Side-chain swaps in a minibinder against a bAvd-like domain-containing protein

The starting design is a helical minibinder of 77 residues, with no reliably modelled position on its target, a bAvd-like domain-containing protein from the Patescibacteria group. All structures and binding effects described here are computed, and none is measured. Each candidate is made from the best design so far, called the template, and compared with it.

Target sequence: MLTGKENHTHTLPKFDIPILQKLYEFYGLLYQYLKIFPKKDRYSLGQKLESISLDIIESTFEIPRKKGQDKISLLQEASGKLDLLKFLIRLAKDTQALDNKKYVTLEEALQEIGRMLGGWLRATQEKQLPS

Starting binder sequence: SRIRRLEKRAARELKAAMKKQAEEKGEPFSREKFAEKVEELKAAFRHYEETGDLDPIIDFFFMMGGGRFEEILEELL

Predicted structure:
């Protein structure tokens, strides 16, 4: 067991897969921040944020099972969803559903996930190229 | 011999990454978990040598190791 340190804690599952761990941590933060979204945003923008995040997580389980162009397409799709997620998080800040501190916390996590996903896509694409 | 050198570098980077992960979790480094991951890594390199398919190596690096493996992968590509 990773931690016997807390007896009442929200225990974060530990994954041996770094990108999945980062996505899990991002989602946990988002979930907590959504509790204080204005009600008018919670079931519109908030639901959209959650849905996109879960779609990206699903992709990380599907990508290793794909080959060739199907794999590249799924990676590109996940990258596009991540870009949309970044835009919508900024929108949440601009409409004051998130304060600036929470926005920065989420944005930094997404940038790290984006670097991982972008590297994965680039490496997979380079495998397809001659020489 | 180049592929074997890259495999050995990958195993060293894997060990460093797993030690860092254990430290971040507040856990001791697990020799058994490391050995299991090394066998997966070796299987991915064997697969590449036998078939030319890099996908298991690429997936292993990005699922397990992060940025330090990218340098090794670039030499394979």
């Amino acid at each position: 067991m990773l931690t016997g340190k807390e007896n009442h804690t929200h225990t974060l599952p530990k994954f041996d897969i770094p990108i999945l761990q980062k996505l899990y941590e991002f989602y946990g933060l988002l979930y907590q921040y959504l509790k204080i979204f204005p009600k008018k945003d919670r079931y519109s923008l908030g639901q959209k944020l959650e849905s996109i995040s879960l779609d990206i997580i699903e992709s990380t389980f599907e990508i290793p099972r794909k080959k060739g162009q199907d794999k590249i397409s799924l990676l590109q799709e996940a990258s596009g969803k991540l870009d949309l997620l970044k835009f919508l998080i900024r929108l949440a800040k601009d409409t004051q559903a998130l304060d600036n501190k929470k926005y920065v916390t989420l944005e930094e996590a997404l940038q790290e996930i984006g670097r991982m996903l972008g590297g994965w896509l680039r490496a997979t694409q380079e495998k397809q190229l001659p020489s | 011999s180049r592929i074997r050198r890259l495999e050995k570098r990958a195993a060293r980077e894997l060990k460093a990454a797993m030690k860092k992960q254990a430290e971040e979790k507040g856990e001791p480094f697990s020799r058994e978990k490391f050995a299991e991951k090394v066998e997966e890594l070796k299987a991915a390199f064997r697969h590449y040598e036998e078939t030319g398919d890099l996908d298991p190596i690429i997936d292993f690096f990005f699922m397990m190791g992060g940025g330090r493996f990218e340098e090794i992968l670039e030499e394979l590509l």

Candidate 1. With the swap G26K, affinity for the target will probably stay put. A flexible glycine in a binder loop becomes a long, positively charged lysine. Neither version settles into a definite pose, so no contacts can be assigned, and the template is unchanged.

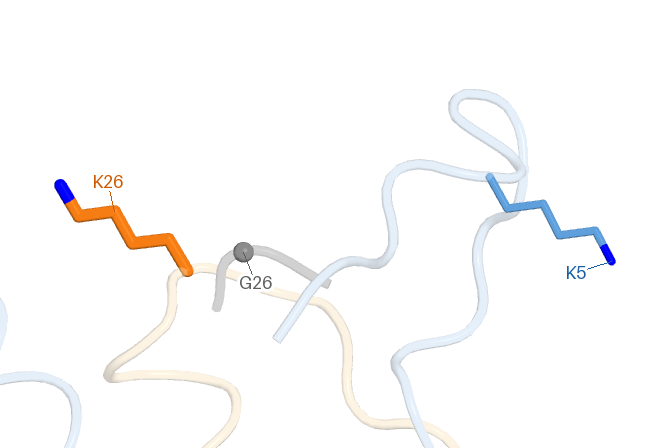
G26K near target Lys5, with the old side chain in gray, the new one in orange and target residues in blue. Only one of the repeated predictions is pictured each time, with dashes for its possible hydrogen bonds; a bond that most other predictions lack is treated as absent in the text.

Candidate 2. Predicted binding after E74W is on par with that of the template. Replacing an acid in binder helix 4 with a large aromatic ring leaves the placement as uncertain as before. The swap is not kept.

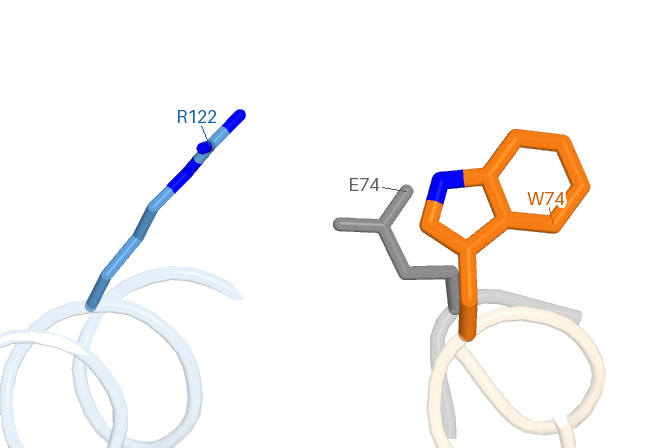
E74W near target Arg122.

Candidate 3. The computed effect of D55N and D59E on binding is unfavorable. Both lie in binder helix 3, where the first removes a negative charge and the second lengthens an acidic side chain. With no dependable pose before or after, contacts cannot explain the decline, and the starting design remains the template.

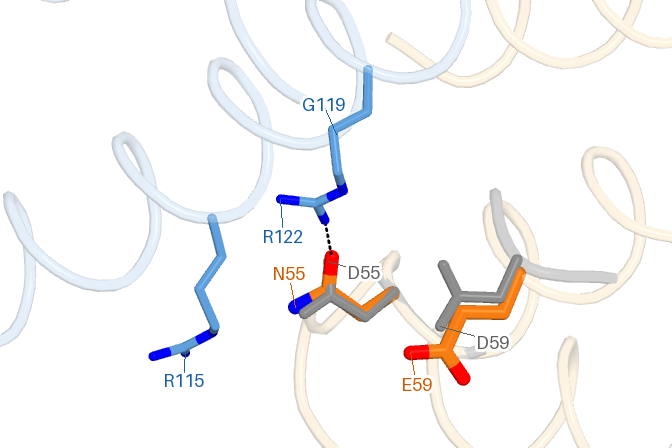
D55N and D59E with target Arg115, Gly119 and Arg122, the old binder laid onto the new pose.

Candidate 4. With F62A and E70F, affinity is expected to increase greatly. A well-defined pose emerges, with binder Ala62 in helix 3 resting against target Trp120, and binder Phe70 in helix 4 lying on target Gly119 and Ala123. A plausible reading is that the small alanine leaves room for the bulky tryptophan, while the new ring covers a flat stretch of helix poorly suited to glutamate. This comparison cannot divide the credit between the swaps. The candidate becomes the template.

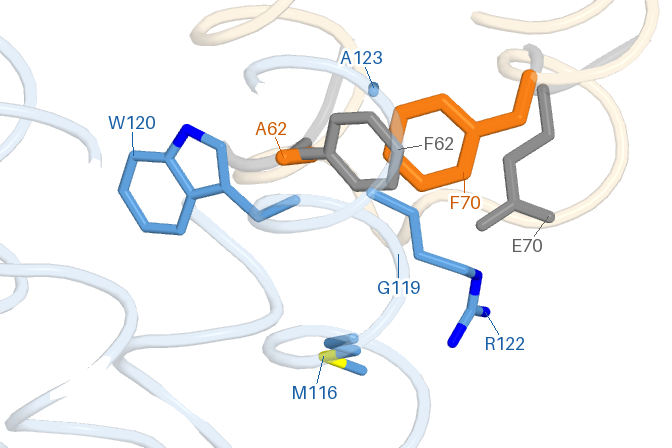
F62A and E70F with target Met116, Gly119, Trp120, Arg122 and Ala123.

Candidate 5. Modelled binding after I3D, M64N and E71R is far worse than that of the template. Binder Ile3 in helix 1 and Glu71 in helix 4 have no persistent contact with the target, whereas Met64 in helix 3 leans on target Pro18. After the swaps, the pose is no longer reliable. The altered contact, the added charges or an effect on the binder's own fold could each contribute, and all three swaps are dropped.

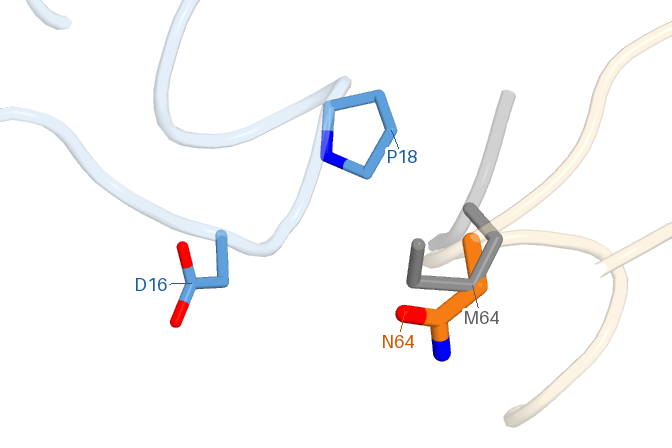
M64N with target Asp16 and Pro18.

Candidate 6. The predicted effect of E74K on binding is strongly unfavorable. Binder Glu74 has no lasting contact with the target, yet reversing its charge leaves the binder without a clear pose, so direct contacts do not account for the result. An added positive charge may be unwelcome near this lysine-rich target surface. The neutral outcome of E74W says little about that idea, since it comes from a design with no pose to lose. The template stands.

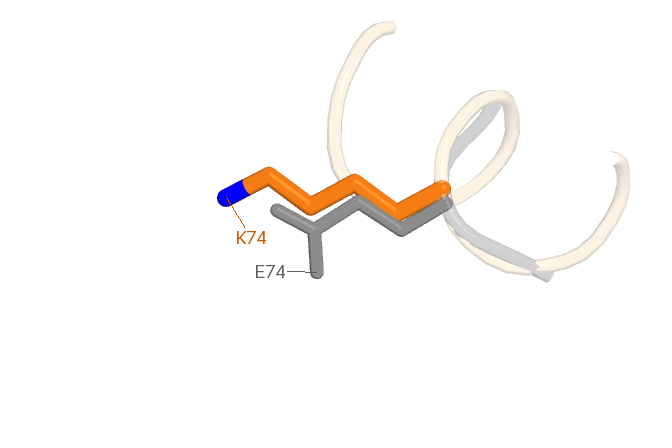
E74K, with the variant laid onto the earlier design's pose and no target residue close enough to be drawn.

Candidate 7. With K25P, D55A and I58L, affinity will probably fall sharply. In the template, binder Lys25 in helix 1 lies against target Lys14 and takes part in backbone hydrogen bonds involving target Lys14 and Phe15. Binder Asp55 forms salt bridges with target Lys67 and Lys127, and binder Ile58 nestles against target Ala123 and Lys127. Proline can disrupt a helix, alanine cannot pair with a charge, and leucine branches differently from isoleucine. Any of these might explain why the pose dissolves, and none is carried forward.

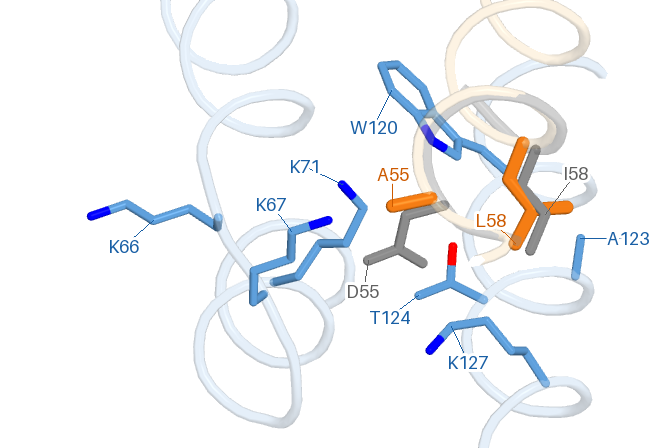
D55A and I58L with target Lys66, Lys67, Lys71, Trp120, Ala123, Thr124 and Lys127, the variant laid onto the earlier design's pose.

Candidate 8. Computed binding after E49F and M64N is much poorer than that of the template. Binder Glu49 in helix 2 makes no regular contact, Met64 touches target Pro18, and the variant has no trustworthy pose. M64N is shared with candidate 5, but both candidates also remove a glutamate that lacks target contacts, so the cause remains open. The template is retained.

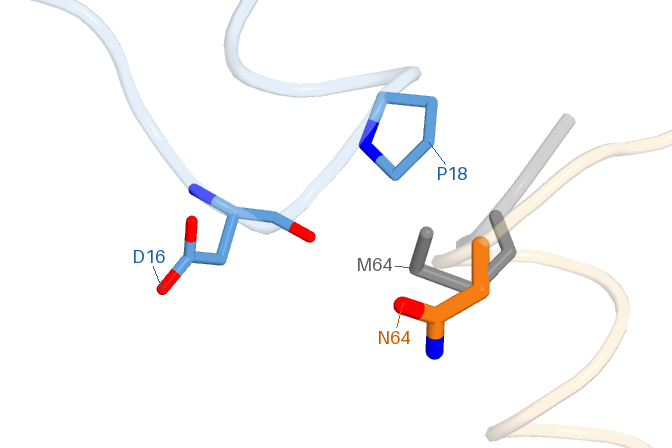
M64N beside target Asp16 and Pro18.

Candidate 9. The modelled effect of I58V, D59W and A62I on binding is heavily adverse. All three alter the face of binder helix 3 that meets the target. Asp59 sits against target Pro64, pairs with target Lys71 and hydrogen-bonds to target Trp120, while Ala62 abuts the same tryptophan. Larger side chains at both positions probably crowd it, and the salt bridge is no longer possible. Valine also offers less surface than Ile58 to target Ala123 and Lys127. The pose becomes uncertain and the swaps are discarded.

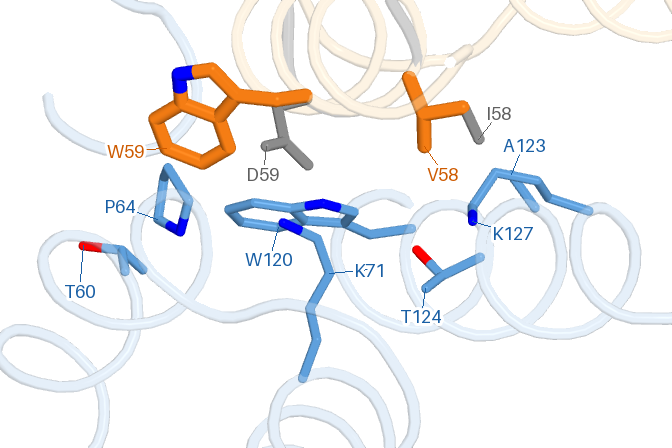
D59W and I58V with target Thr60, Pro64, Lys71, Trp120, Ala123, Thr124 and Lys127, the variant laid onto the earlier design's pose.

Candidate 10. With Q21M, affinity is likely to increase. Binder Gln21 in helix 1 hydrogen-bonds to the backbone of target Phe15 and touches target Pro18. Methionine gives up that bond but extends along target Asp16, Ile17, Pro18 and Gln21. Its flexible, nonpolar chain seems to suit this partly hydrophobic patch, enough to outweigh the accompanying loss of a salt bridge between binder Glu27 and target Lys14. This candidate is the new template.

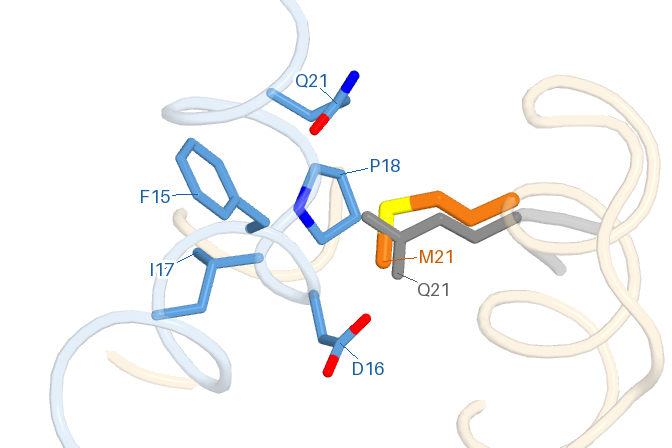
Q21M with target Phe15, Asp16, Ile17, Pro18 and Gln21.

Candidate 11. Predicted binding after M18R, K37F and M64N is better than that of the template. In binder helix 1, Met18 has no stable contact, but Arg18 forms a salt bridge with target Asp16 and a hydrogen bond to its backbone. In helix 2, Lys37 only grazes target Asp16 and Ile17, whereas Phe37 presses against Ile17. Binder Asn64 still touches target Pro18, so asparagine is tolerable in this setting. Elsewhere, binder Lys33 stops packing against target Asp16, and binder Glu24 comes close to the like-charged target Glu112. The new charge pair and the hydrophobic contact are reasonable sources of the gain, though neither is isolated. All three swaps enter the template.

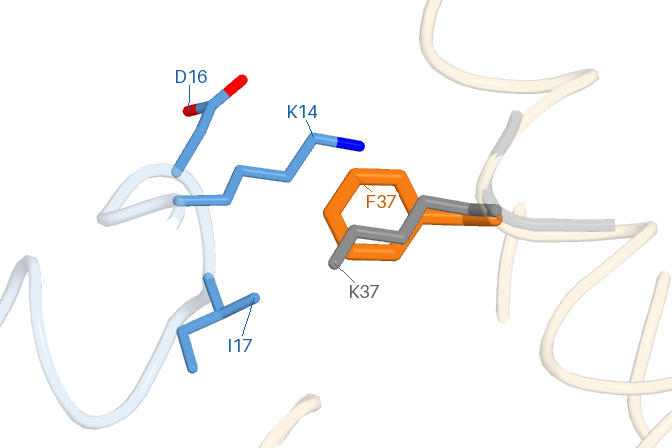
K37F with target Lys14, Asp16 and Ile17.

Candidate 12. The computed effect of L54V and D59N on binding is severely unfavorable. Most contacts survive: binder Val54 meets target Lys127 as leucine does, and binder Asn59 stays against target Pro64 and Trp120, hydrogen-bonding to Trp120 and the Pro64 backbone. The salt bridge from position 59 to target Lys71, however, becomes a hydrogen bond. Binder Asp55 now pairs with that lysine, and binder Leu73 loses touch with target Ala123. The result suggests that the charge at 59 matters, although the shorter valine may share responsibility. Neither swap is kept.

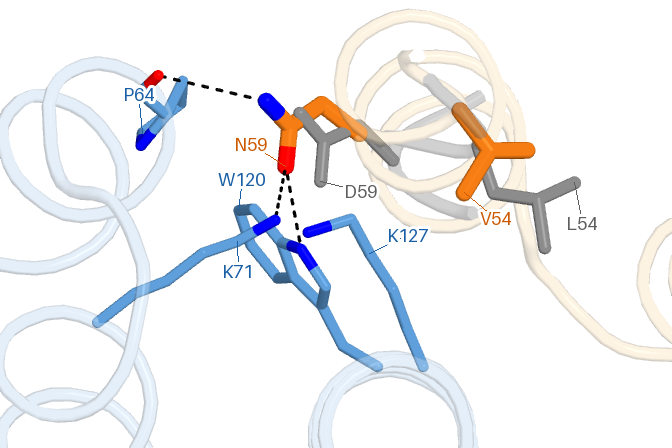
D59N and L54V with target Pro64, Lys71, Trp120 and Lys127.

Candidate 13. With E36Y, affinity is expected to rise. Binder Glu36 in helix 2 merely brushes target Lys14, while tyrosine lies against both Pro13 and Lys14. Binder Lys33 also regains its packing on target Asp16. An aromatic ring fits well against a proline ring and the hydrocarbon stem of a lysine, which apparently serves better here than an opposite charge that scarcely engages. The candidate becomes the template.

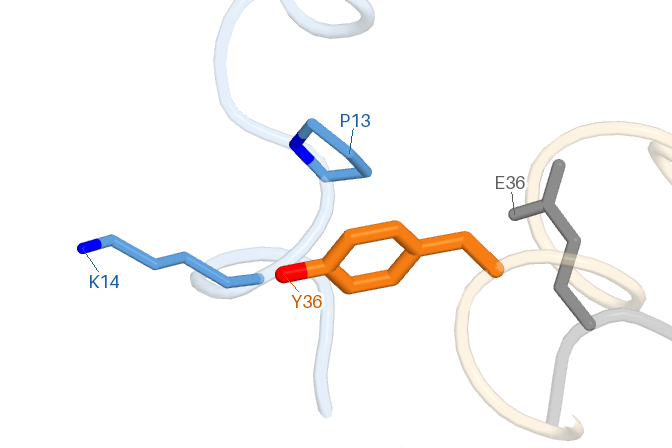
E36Y with target Pro13 and Lys14.

Candidate 14. Modelled binding after E24M and D59S is far weaker than that of the template. Methionine at binder position 24 removes a possible repulsion from target Glu112, but also the basis of a salt bridge with target Lys22. Serine at 59 is short and uncharged, and cannot reproduce the aspartate's pairing with target Lys71. No firm pose remains. The result agrees with the other replacements of Asp59, though each comes with additional swaps. The template is unchanged.

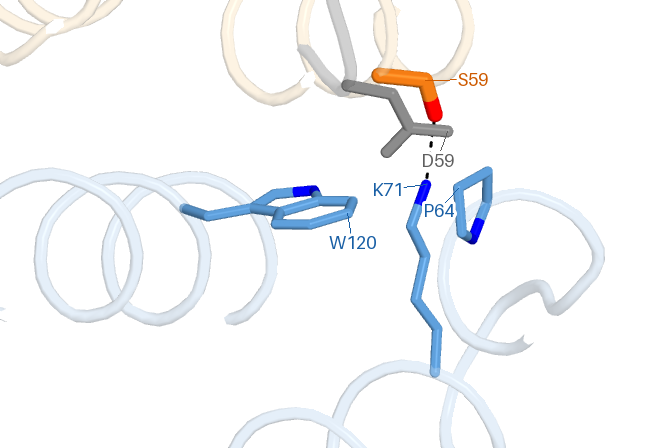
D59S with target Pro64, Lys71 and Trp120.

Candidate 15. The predicted effect of M21E on binding is unfavorable. Where binder Met21 spans target Asp16, Ile17, Pro18 and Gln21, glutamate just skims Gln21. Binder Arg18 and Lys25 also lose their salt bridges with target Asp16. New packing of binder Arg18 on target Pro18 and binder Asn64 on target Ile17 does not compensate, nor does relief of the Glu24 charge conflict. An acid is probably a poor match for a nonpolar patch beside an aspartate. Met21 stays.

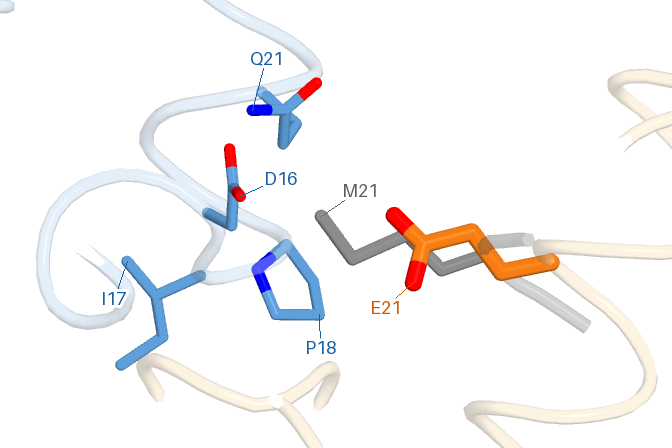
M21E with target Asp16, Ile17, Pro18 and Gln21.

Candidate 16. With F70A, affinity will probably decrease. Binder Phe70 covers target Gly119 and Ala123, but alanine makes no sustained contact. This single swap shows that the ring contributes in the model, presumably because such small target residues leave a space that takes a large side chain to fill. Phe70 is retained.

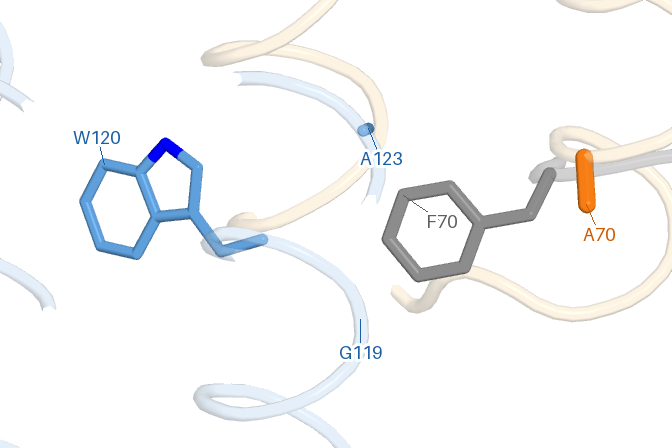
F70A with target Gly119, Trp120 and Ala123.

The best design overall is candidate 13, which carries M18R, Q21M, E36Y, K37F, F62A, M64N and E70F. Its interface is modelled with confidence, and its predicted binding is far better than that of the starting design.

Final binder sequence: SRIRRLEKRAARELKAARKKMAEEKGEPFSREKFAYFVEELKAAFRHYEETGDLDPIIDFFAMNGGGRFFEILEELL

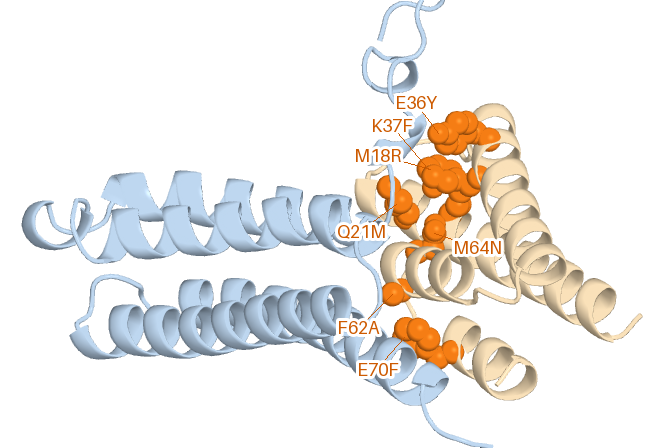
The final complex, with the target in pale blue, the binder in pale orange and side chains that differ from the start as orange spheres.

The predictions favor a binder that covers two regions of this target. The first, from target Pro13 to Lys22, takes nonpolar packing bordered by complementary charges. Binder Met21 and Tyr36 have support from single swaps, while Phe37 and Met63 add packing around target Ile17, and Met63 forms a backbone hydrogen bond with target Ile19. Binder Arg18, Lys25 and Lys33 supply positive charge to target Asp16, and binder Glu24 pairs with target Lys22.

The second region centers on target Trp120 and the nearby lysines. Here the predictions favor a large ring at binder position 70 over target Gly119 and Ala123, again supported by a single swap. Evidence from combined swaps points to a small residue at 62 against Trp120 and to aspartates at 55 and 59 facing target Lys67, Lys71 and Lys127. Binder Asp53 also pairs with target Lys67, and binder Leu54, Ile58, Leu73 and Leu77 provide aliphatic packing around target Ala123 and Lys127.

The predictions disfavor an acid at binder position 21, alanine at 70 and lysine at 74, even though position 74 makes no steady contact. Less directly, they argue against crowding target Trp120 or removing the negative charges of binder helix 3.